Engineer: The target is a Tat pathway signal sequence domain protein from Actinomycetes: MNLRNVSRKFGMSLAAGAVVLTATPAASAATAPTPVPAVSRFKTLADYAKQRDAAREAARASGSTLRPSCAEGIMRSKGNDLMVSAELAYQEPTLGMLRARSSTDGPWERFRICYDGTSDTIYSVGAQRYVSAEVATPGEKNGMLRAHATLINAWERFRLQCGSVYCSIRSLANDRLVSAELQYTGADYGMLRARSTTTGDWELFW

The starting binder is: MAEELSKEAKKLIKNDLMQYKDNPEEFFSKIKDYAEGMGLKNEKEAIDYLKEQFKDDKEMQKLLEKYKKKL

Backbone model:
């Protein structure tokens, strides 16, 4: 039976549930669909940083220009062990506020973190926006992180510095560490802000 | 606002804005983007904020004042 089954055109191929399929040797040559690159994943921010640092060293060692490296994953606050979310149901001026408040992972908790050779950027997958540190906002929201930007300027640039388990996140814009504001209440509980000069549990993420 | 922009951020901002010193359309497009990213309401607030941050930089003061007058 079987006659038609197998298609050399496995174009189906590779999609075909079957991953790297032996069925594709011929089909891949011609008009194969554009492959979608797999997005790298990180289990923890320290794993992201290990990947980033390895890529930087390989480029340095080979004399090559570093290609940007990216991975997607969840960020968690050491201070309360909750996941960082981008708040897409808020209204301006807090639309997209980052908060350490979620116990479930969804699109709003997924971030793509990239390194370009000088700094890390943080992109909210759910918002489809880069995270900014809003360093000119007065008062208790000074330095608030929001997934709002479509371009990368100083306030979308961060530096992740990691030990074996935890990372700090430093805003390039004001040279402050990101804190999770666990003393804030209500809709502001767990707000991420680039404001600290010292490292405690509220400035550590994993 | 108690916090000053970092030295590195100021360098990036100056390099960025000086590229458009003679191009009002691109300059204001960049200033609008800056206002949004920094958490300010409009171009006037962004220019005023930057004038304070660059208060000891005569070249930036001249540029920012030039474009403040065009608002």
């Amino acid at each position: 039976m079987n006659l038609r089954n197998v298609s050399r055109k496995f174009g189906m191929s590779l999609a075909a549930g079957a991953v790297v399929l032996t069925a594709t040797p011929a089909a891949s040559a011609a008009t194969a669909p554009t492959p979608v690159p797999a997005v790298s994943r990180f289990k923890t921010l320290a794993d992201y940083a290990k990947q980033r640092d390895a890529a930087r060293e390989a480029a340095r060692a080979s004399g090559s220009t570093l290609r940007p490296s990216c991975a997607e994953g969840i960020m968690r606050s050491k201070g309360n062990d909750l996941m960082v979310s981008a708040e897409l149901a808020y209204q301006e001026p807090t639309l997209g506020m980052l908060r350490a408040r979620s116990s479930t992972d969804g699109p709003w908790e997924r971030f793509r973190i990239c390194y370009d050779g000088t700094s890390d950027t943080i992109y909210s997958v759910g918002a489809q926006r880069y995270v900014s540190a809003e360093v000119a906002t007065p008062g208790e929201k000074n330095g608030m992180l929001r997934a709002h930007a479509t371009l990368i300027n100083a306030w979308e640039r961060f530096r992740l510095q990691c030990g074996s388990v935890y990372c700090s996140i430093r805003s390039l814009a004001n040279d402050r560490l990101v804190s999770a504001e666990l003393q804030y209440t209500g809709a502001d509980y767990g707000m991420l802000r680039a404001r600290s000069t010292t490292t405690g549990d509220w400035e550590l993420f994993w | 606002m108690a916090e000053e922009l970092s030295k590195e951020a100021k360098k990036l901002i100056k390099n960025d804005l000086m590229q458009y010193k003679d191009n009002p359309e691109e300059f204001f497009s960049k200033i609008k983007d800056y206002a949004e990213g920094m958490g300010l309401k409009n171009e006037k607030e962004a220019i005023d904020y930057l004038k304070e941050q660059f208060k000891d930089d005569k070249e930036m003061q001249k540029l920012l004042e030039k474009y403040k007058k065009k608002l």

Analyst: All structures and outcomes here are computed predictions, with no binding measured.

Engineer: True or false: with E4->L, S6->T and Y49->T, the binder is predicted to bind less well than our reference, the starting design.

Analyst: True, predicted binding weakens, so the reference stays. Binder S6 hydrogen-bonds to the backbone of target L172 and A173, Y49 rests against target A136, and E4 only grazes target N174. The mutant cannot be placed reliably, so no single substitution can be blamed.

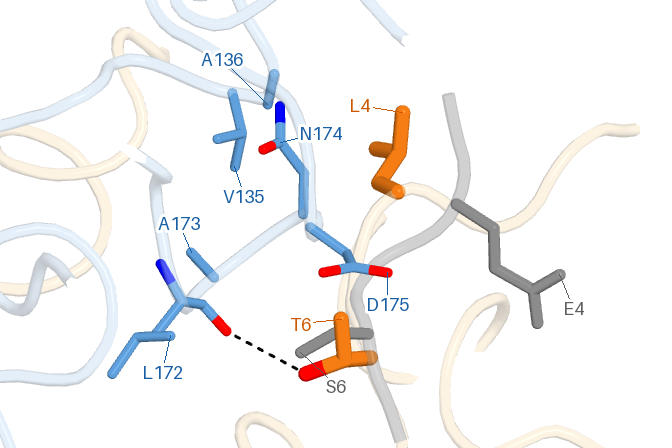
S6->T and E4->L near target L172, A173 and N174, with old side chains gray, new ones orange and target residues blue. Dashes in these pictures mark polar contacts in a single prediction; the text counts only contacts that most of the models share.

Engineer: Would you expect L5->A, E36->R and G37->E to destabilise the complex?

Analyst: Yes, it is likely destabilised. Binder L5 has only marginal contacts, E36 lies against target H148, and G37 sits near target E134 and E156. A glutamate beside those acids might be repelled, but the mutant's position is uncertain and the substitutions came together.

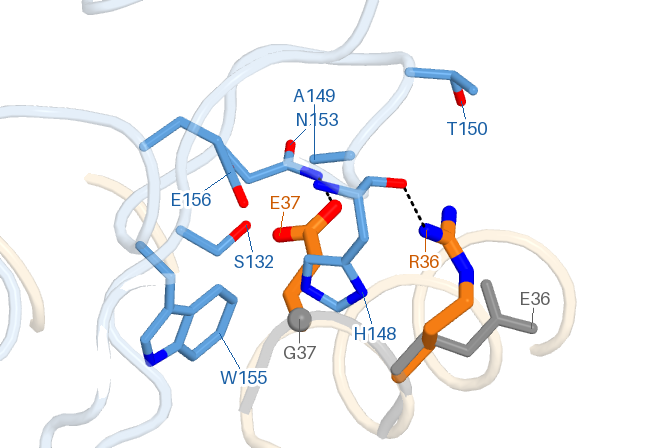
G37->E and E36->R near target H148, W155 and E156.

Engineer: For Y34->F, which way does binding move, if at all?

Analyst: Downward: predicted binding deteriorates. Binder Y34, on helix 2, lies against target N153 and W155. Phenylalanine keeps the ring and loses only the hydroxyl, yet no dependable arrangement emerges. The contacts don't explain why.

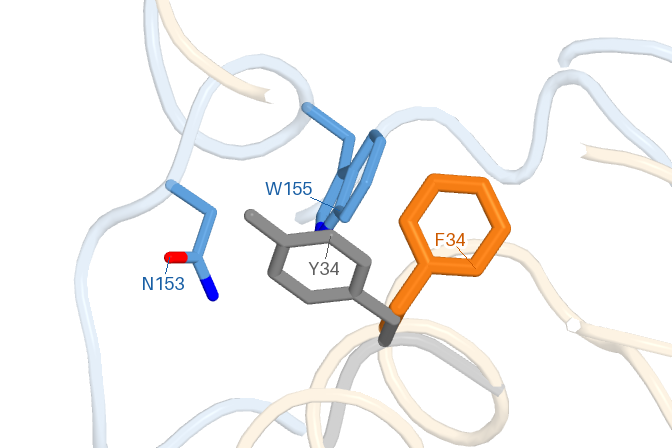
Y34->F laid onto the reference pose, beside target N153 and W155.

Engineer: Summarise the binding consequence of E8->D, I13->T and L40->Y.

Analyst: Greatly reduced predicted binding. Binder E8 forms a salt bridge with target R159, while I13 and L40 meet target W155 and A136. Shortening the acid, adding polarity beside tryptophan or enlarging the loop residue could each hurt, but the modelled complex is too uncertain to say.

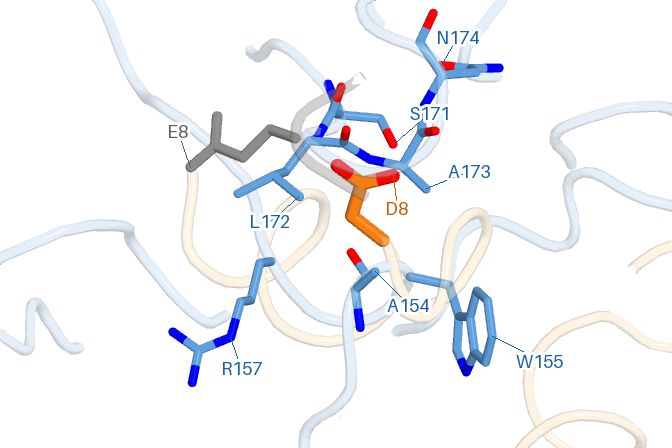
E8->D laid onto the reference pose, near target R157, L172 and A173.

Engineer: True or false: with D16->N, the binder no longer binds as well as the reference.

Analyst: True, it is predicted to bind less well. Binder D16, on helix 1, only brushes target N153, and the mutant has no trustworthy placement. The lost negative charge may matter, though that faint contact offers no explanation.

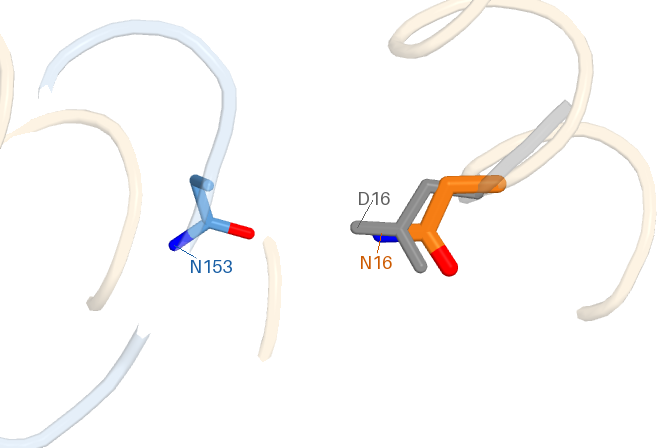
D16->N beside target N153.

Engineer: Would you expect E3->S to destabilise the complex?

Analyst: No, stability likely stays about the same, and the reference stands. This binder loop residue gives up a salt bridge with target R176 for hydrogen bonds to target N142, N174 and the V135 backbone. It looks like an even trade.

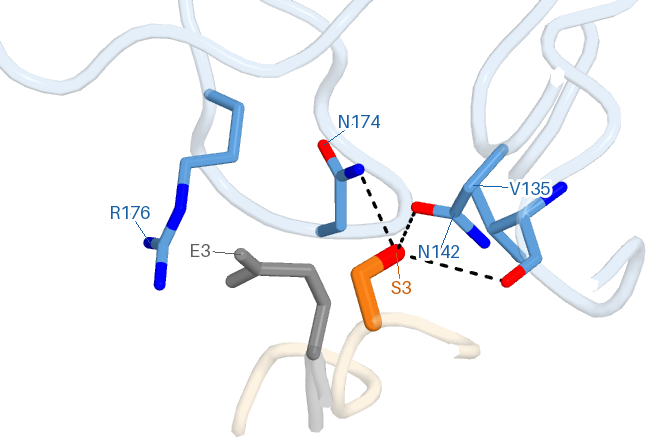
E3->S among target V135, N142, N174 and R176.

Engineer: For L40->A, indicate the direction of any change in binding.

Analyst: Essentially no predicted change, so L40 stays. The shortened binder residue loses target A136, but binder M38 now leans on it, perhaps compensating. Binder E8 also loses its salt bridge with target R159, suggesting that pairing is dispensable here.

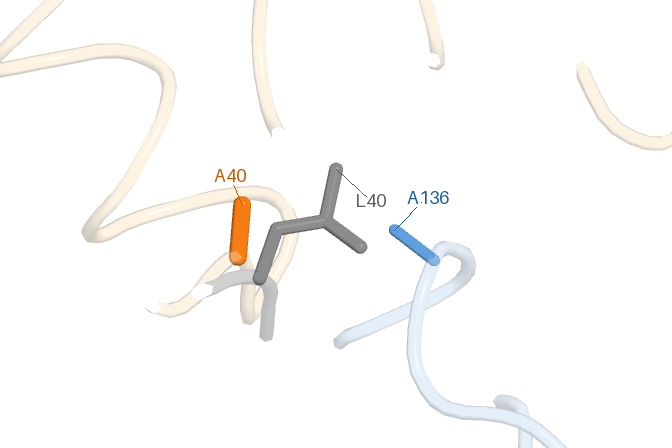
L40->A beside target A136.

Engineer: Summarise what S6->I, E36->R and M38->K do to binding.

Analyst: Sharply reduced binding is predicted, with no clear docking position. Binder M38 rests on target W155 and shares a backbone hydrogen bond with target A136. Lysine may bury a charge there, and isoleucine may crowd the binder S6 site. Neither effect can be separated from the charge reversal beside target H148.

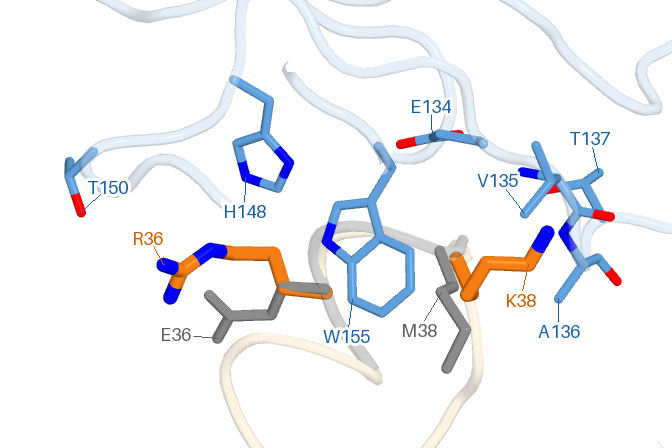
M38->K and E36->R laid onto the reference pose, near target A136, H148 and W155.

Engineer: True or false: E4->D, D33->S and Y34->E weaken binding.

Analyst: True, according to the prediction. Binder D33 touches target L151 and hydrogen-bonds to target N153, Y34 covers target W155, and E4 is peripheral. Replacing the aromatic ring with an acid is a plausible cost, though the new contacts are unresolved.

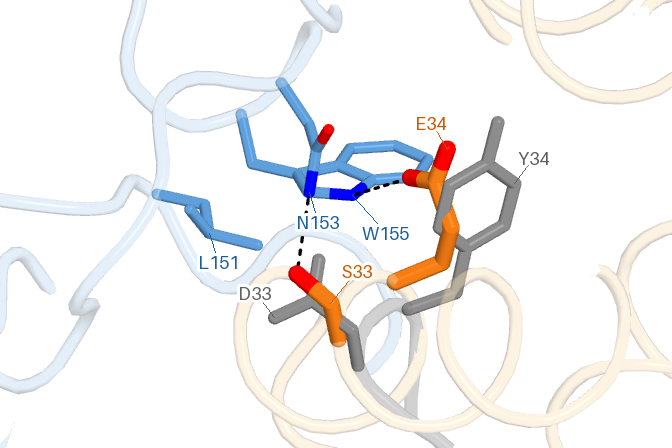
Y34->E and D33->S near target L151, N153 and W155.

Engineer: Would you expect E3->S, L12->E and I13->V to destabilise the complex?

Analyst: No, it is likely stabilised, and this mutant becomes the reference. Where binder L12 touched target L172, E12 meets target A154 and forms a salt bridge with target R157. Binder V13 keeps the contact with target W155, now joined by binder L5. Binder S3 again hydrogen-bonds to target V135, N142 and N174, while binder E8 loses its bridge. Since E3->S alone was neutral, the new charge pair is an attractive explanation, but it isn't isolated.

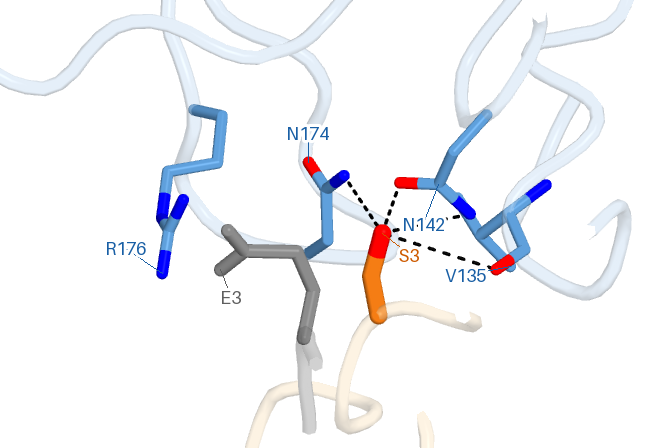
E3->S with target V135, N142, N174 and R176.

Engineer: For M38->W, which direction does binding take?

Analyst: Downward in the prediction. Binder W38 still meets target W155 and bonds to the A136 backbone, but the backbone bond to target V135 goes, as does binder S6's bond to target A173. The bulky ring may nudge the binder out of place.

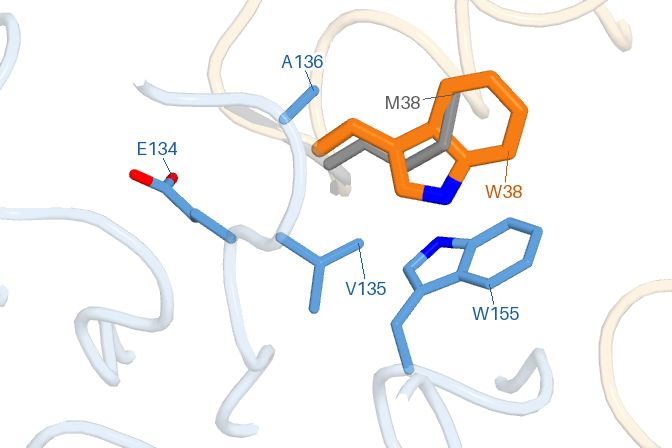
M38->W near target V135, A136 and W155.

Engineer: Summarise the binding consequence of M38->A.

Analyst: Enhanced predicted binding, so A38 joins the reference. Alanine retains the target W155 contact and A136 backbone bond. Binder E36 gains hydrogen bonds to target T150, although bonds to target V135, T137 and N153 are lost. A methyl group seems enough here, and may let helix 2 settle more comfortably.

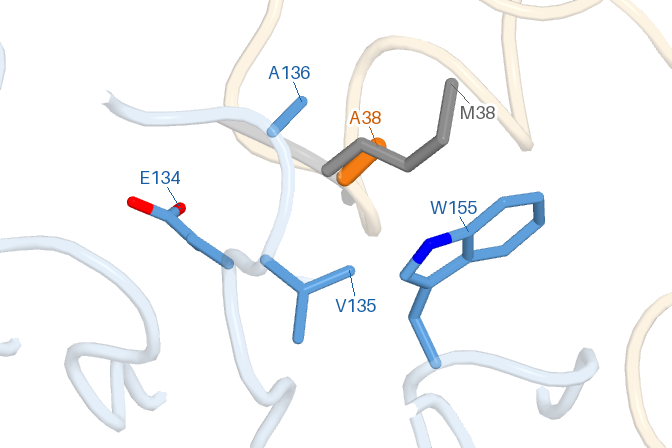
M38->A near target V135, A136 and W155.

Engineer: True or false: with Y49->F, binding falls below the reference.

Analyst: True, computed binding is poorer. Binder F49, on helix 3, keeps target A136 and adds W155, but binder E36 loses its bonds to target T150. Removing the hydroxyl may shift the fit, though the contacts give no firm cause.

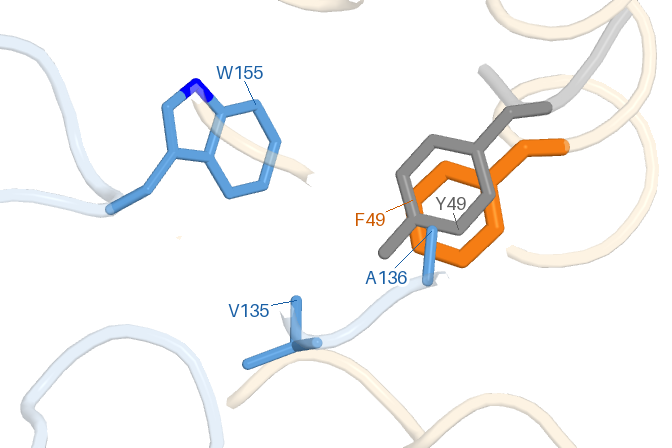
Y49->F near target V135, A136 and W155.

Engineer: Would you expect E36->K to destabilise the complex?

Analyst: No, stability is likely much the same, and E36 stays. Lysine exchanges the hydrogen bonds to target T150 for contact with target H148 and A149. Neither those bonds nor the negative charge seems essential, which cautions against blaming E36->R earlier.

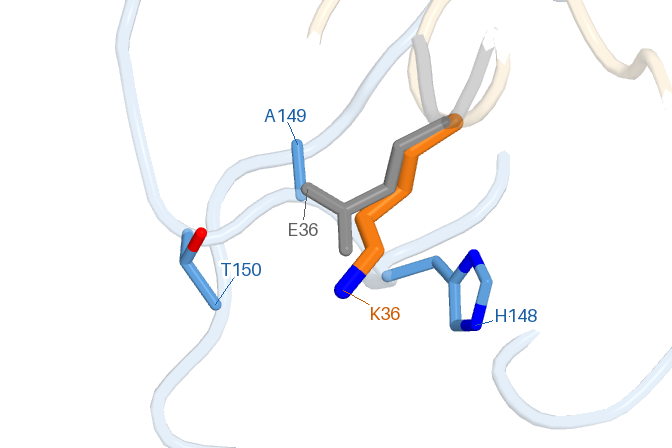
E36->K beside target H148, A149 and T150.

Engineer: For S3->Q, D16->E and A38->G, indicate any change in binding.

Analyst: Steeply downward in the prediction, leaving no credible bound arrangement. Glutamine may be too long for binder S3's bonds to target N142 and N174. Glycine removes the methyl against target W155 and may loosen helix 2. Binder D16 hardly engages the target, but changing it hurt before, so all three remain suspects.

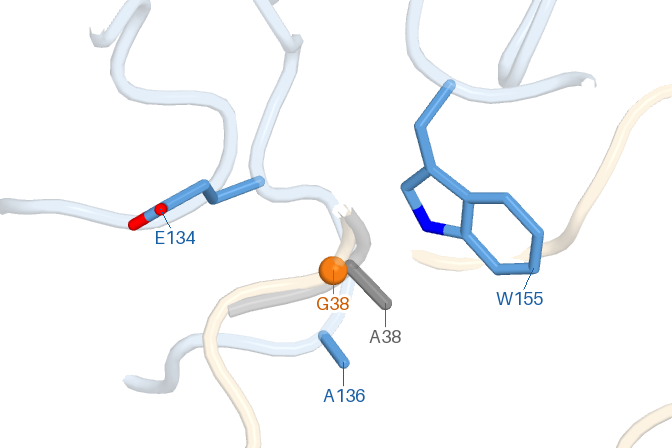
A38->G near target E134, A136 and W155.

Engineer: Summarise the effect of A2->G, Q19->E and Y34->F.

Analyst: Essentially unaltered predicted binding, so none is kept. Binder G2 loses alanine's firm contact with target A136, and position 19 has no lasting contact either way. Binder F34 still lies against target N153 and W155. Y34->F hurt the starting design, so its effect apparently depends on the surrounding sequence.

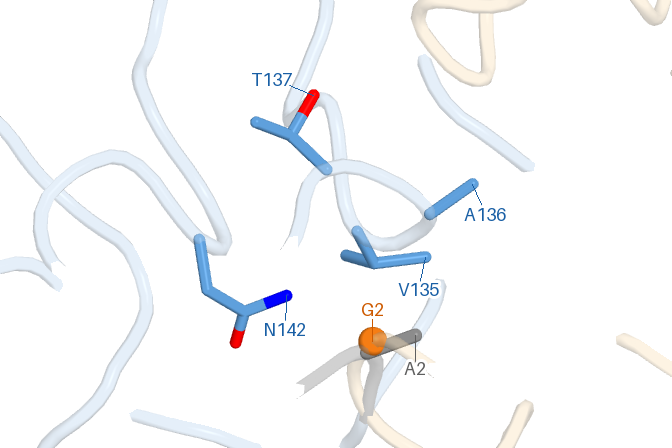
A2->G near target V135, A136, T137 and N142.

Engineer: True or false: with E4->P, K30->L and G37->S, the binder no longer binds as well.

Analyst: False; it is predicted to bind better and becomes the reference. Where binder G37 merely skimmed the surface, S37 presses against target W155 and hydrogen-bonds to target E156. Binder L30 gives up lysine's bond to target N153, and E36 loses those to target T150. Binder P4 remains peripheral but may stiffen its loop. Serine offers the most visible explanation, without proof that it acts alone.

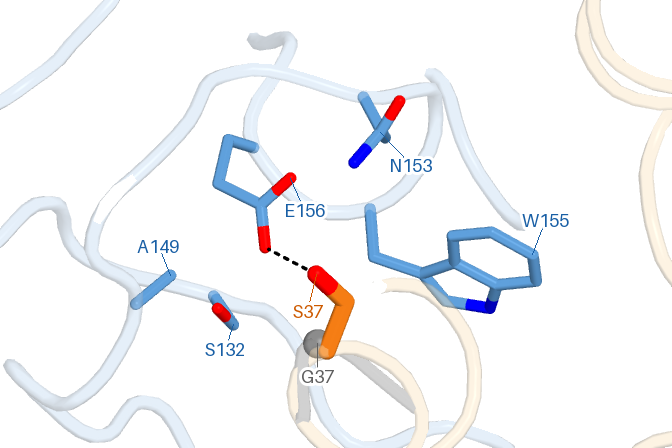
G37->S near target S132, W155 and E156.

Engineer: Would you expect D16->K, S29->Q and Y34->V to destabilise the complex?

Analyst: Yes, it is likely destabilised severely. Binder K16 gains hydrogen bonds to target N153 and the I152 backbone, while position 29 still makes no stable contact. Binder V34 touches target W155 but no longer N153. Losing the broad ring for a branched residue less suited to helices may outweigh the new bonds, though the other substitutions could contribute.

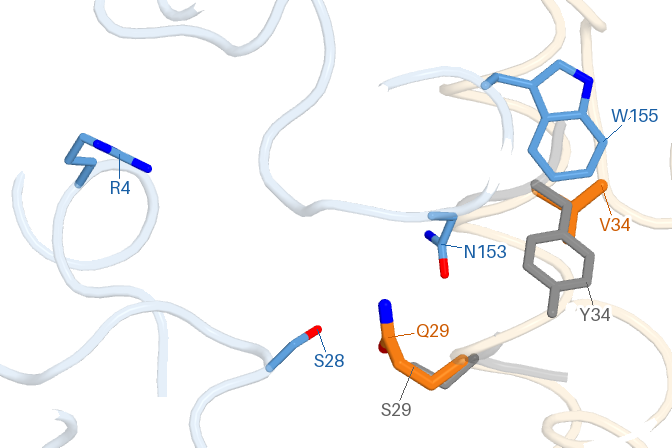
Y34->V and S29->Q with target R4, S28, N153 and W155.

Engineer: Which design comes out best overall?

Analyst: The one carrying E3->S, E4->P, L12->E, I13->V, K30->L, G37->S and M38->A. It is predicted to bind far better than the start, with a confidently modelled interface: MASPLSKEAKKEVKNDLMQYKDNPEEFFSLIKDYAESAGLKNEKEAIDYLKEQFKDDKEMQKLLEKYKKKL

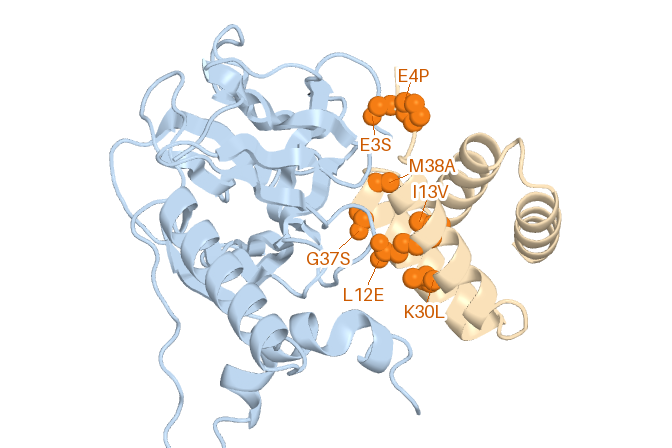
The final complex, with the target pale blue, the binder pale orange and side chains that differ from the start as orange spheres.

Engineer: What does this target want from a binder?

Analyst: The predictions favor surrounding target W155 with binder L5, V13, Y34, S37 and A38. That means aliphatic side chains at 5 and 13, an aromatic ring at 34, most safely tyrosine, a small hydrogen-bond donor at 37 facing target E156, and a small nonpolar residue at 38.

They also favor serines at binder positions 3 and 6, bonding to the target loops around V135, N142 and L172 to N174, an acid at 12 opposite target R157, and tyrosine at 49 against target A136. Binder positions 36 and 40 appear more tolerant.

On the binder, they argue against tryptophan at 38, phenylalanine at 49 and asparagine at 16. With less certainty, since these came in combinations, they also disfavor lysine or glycine at 38, glutamate at 37, and losing the ring at 34.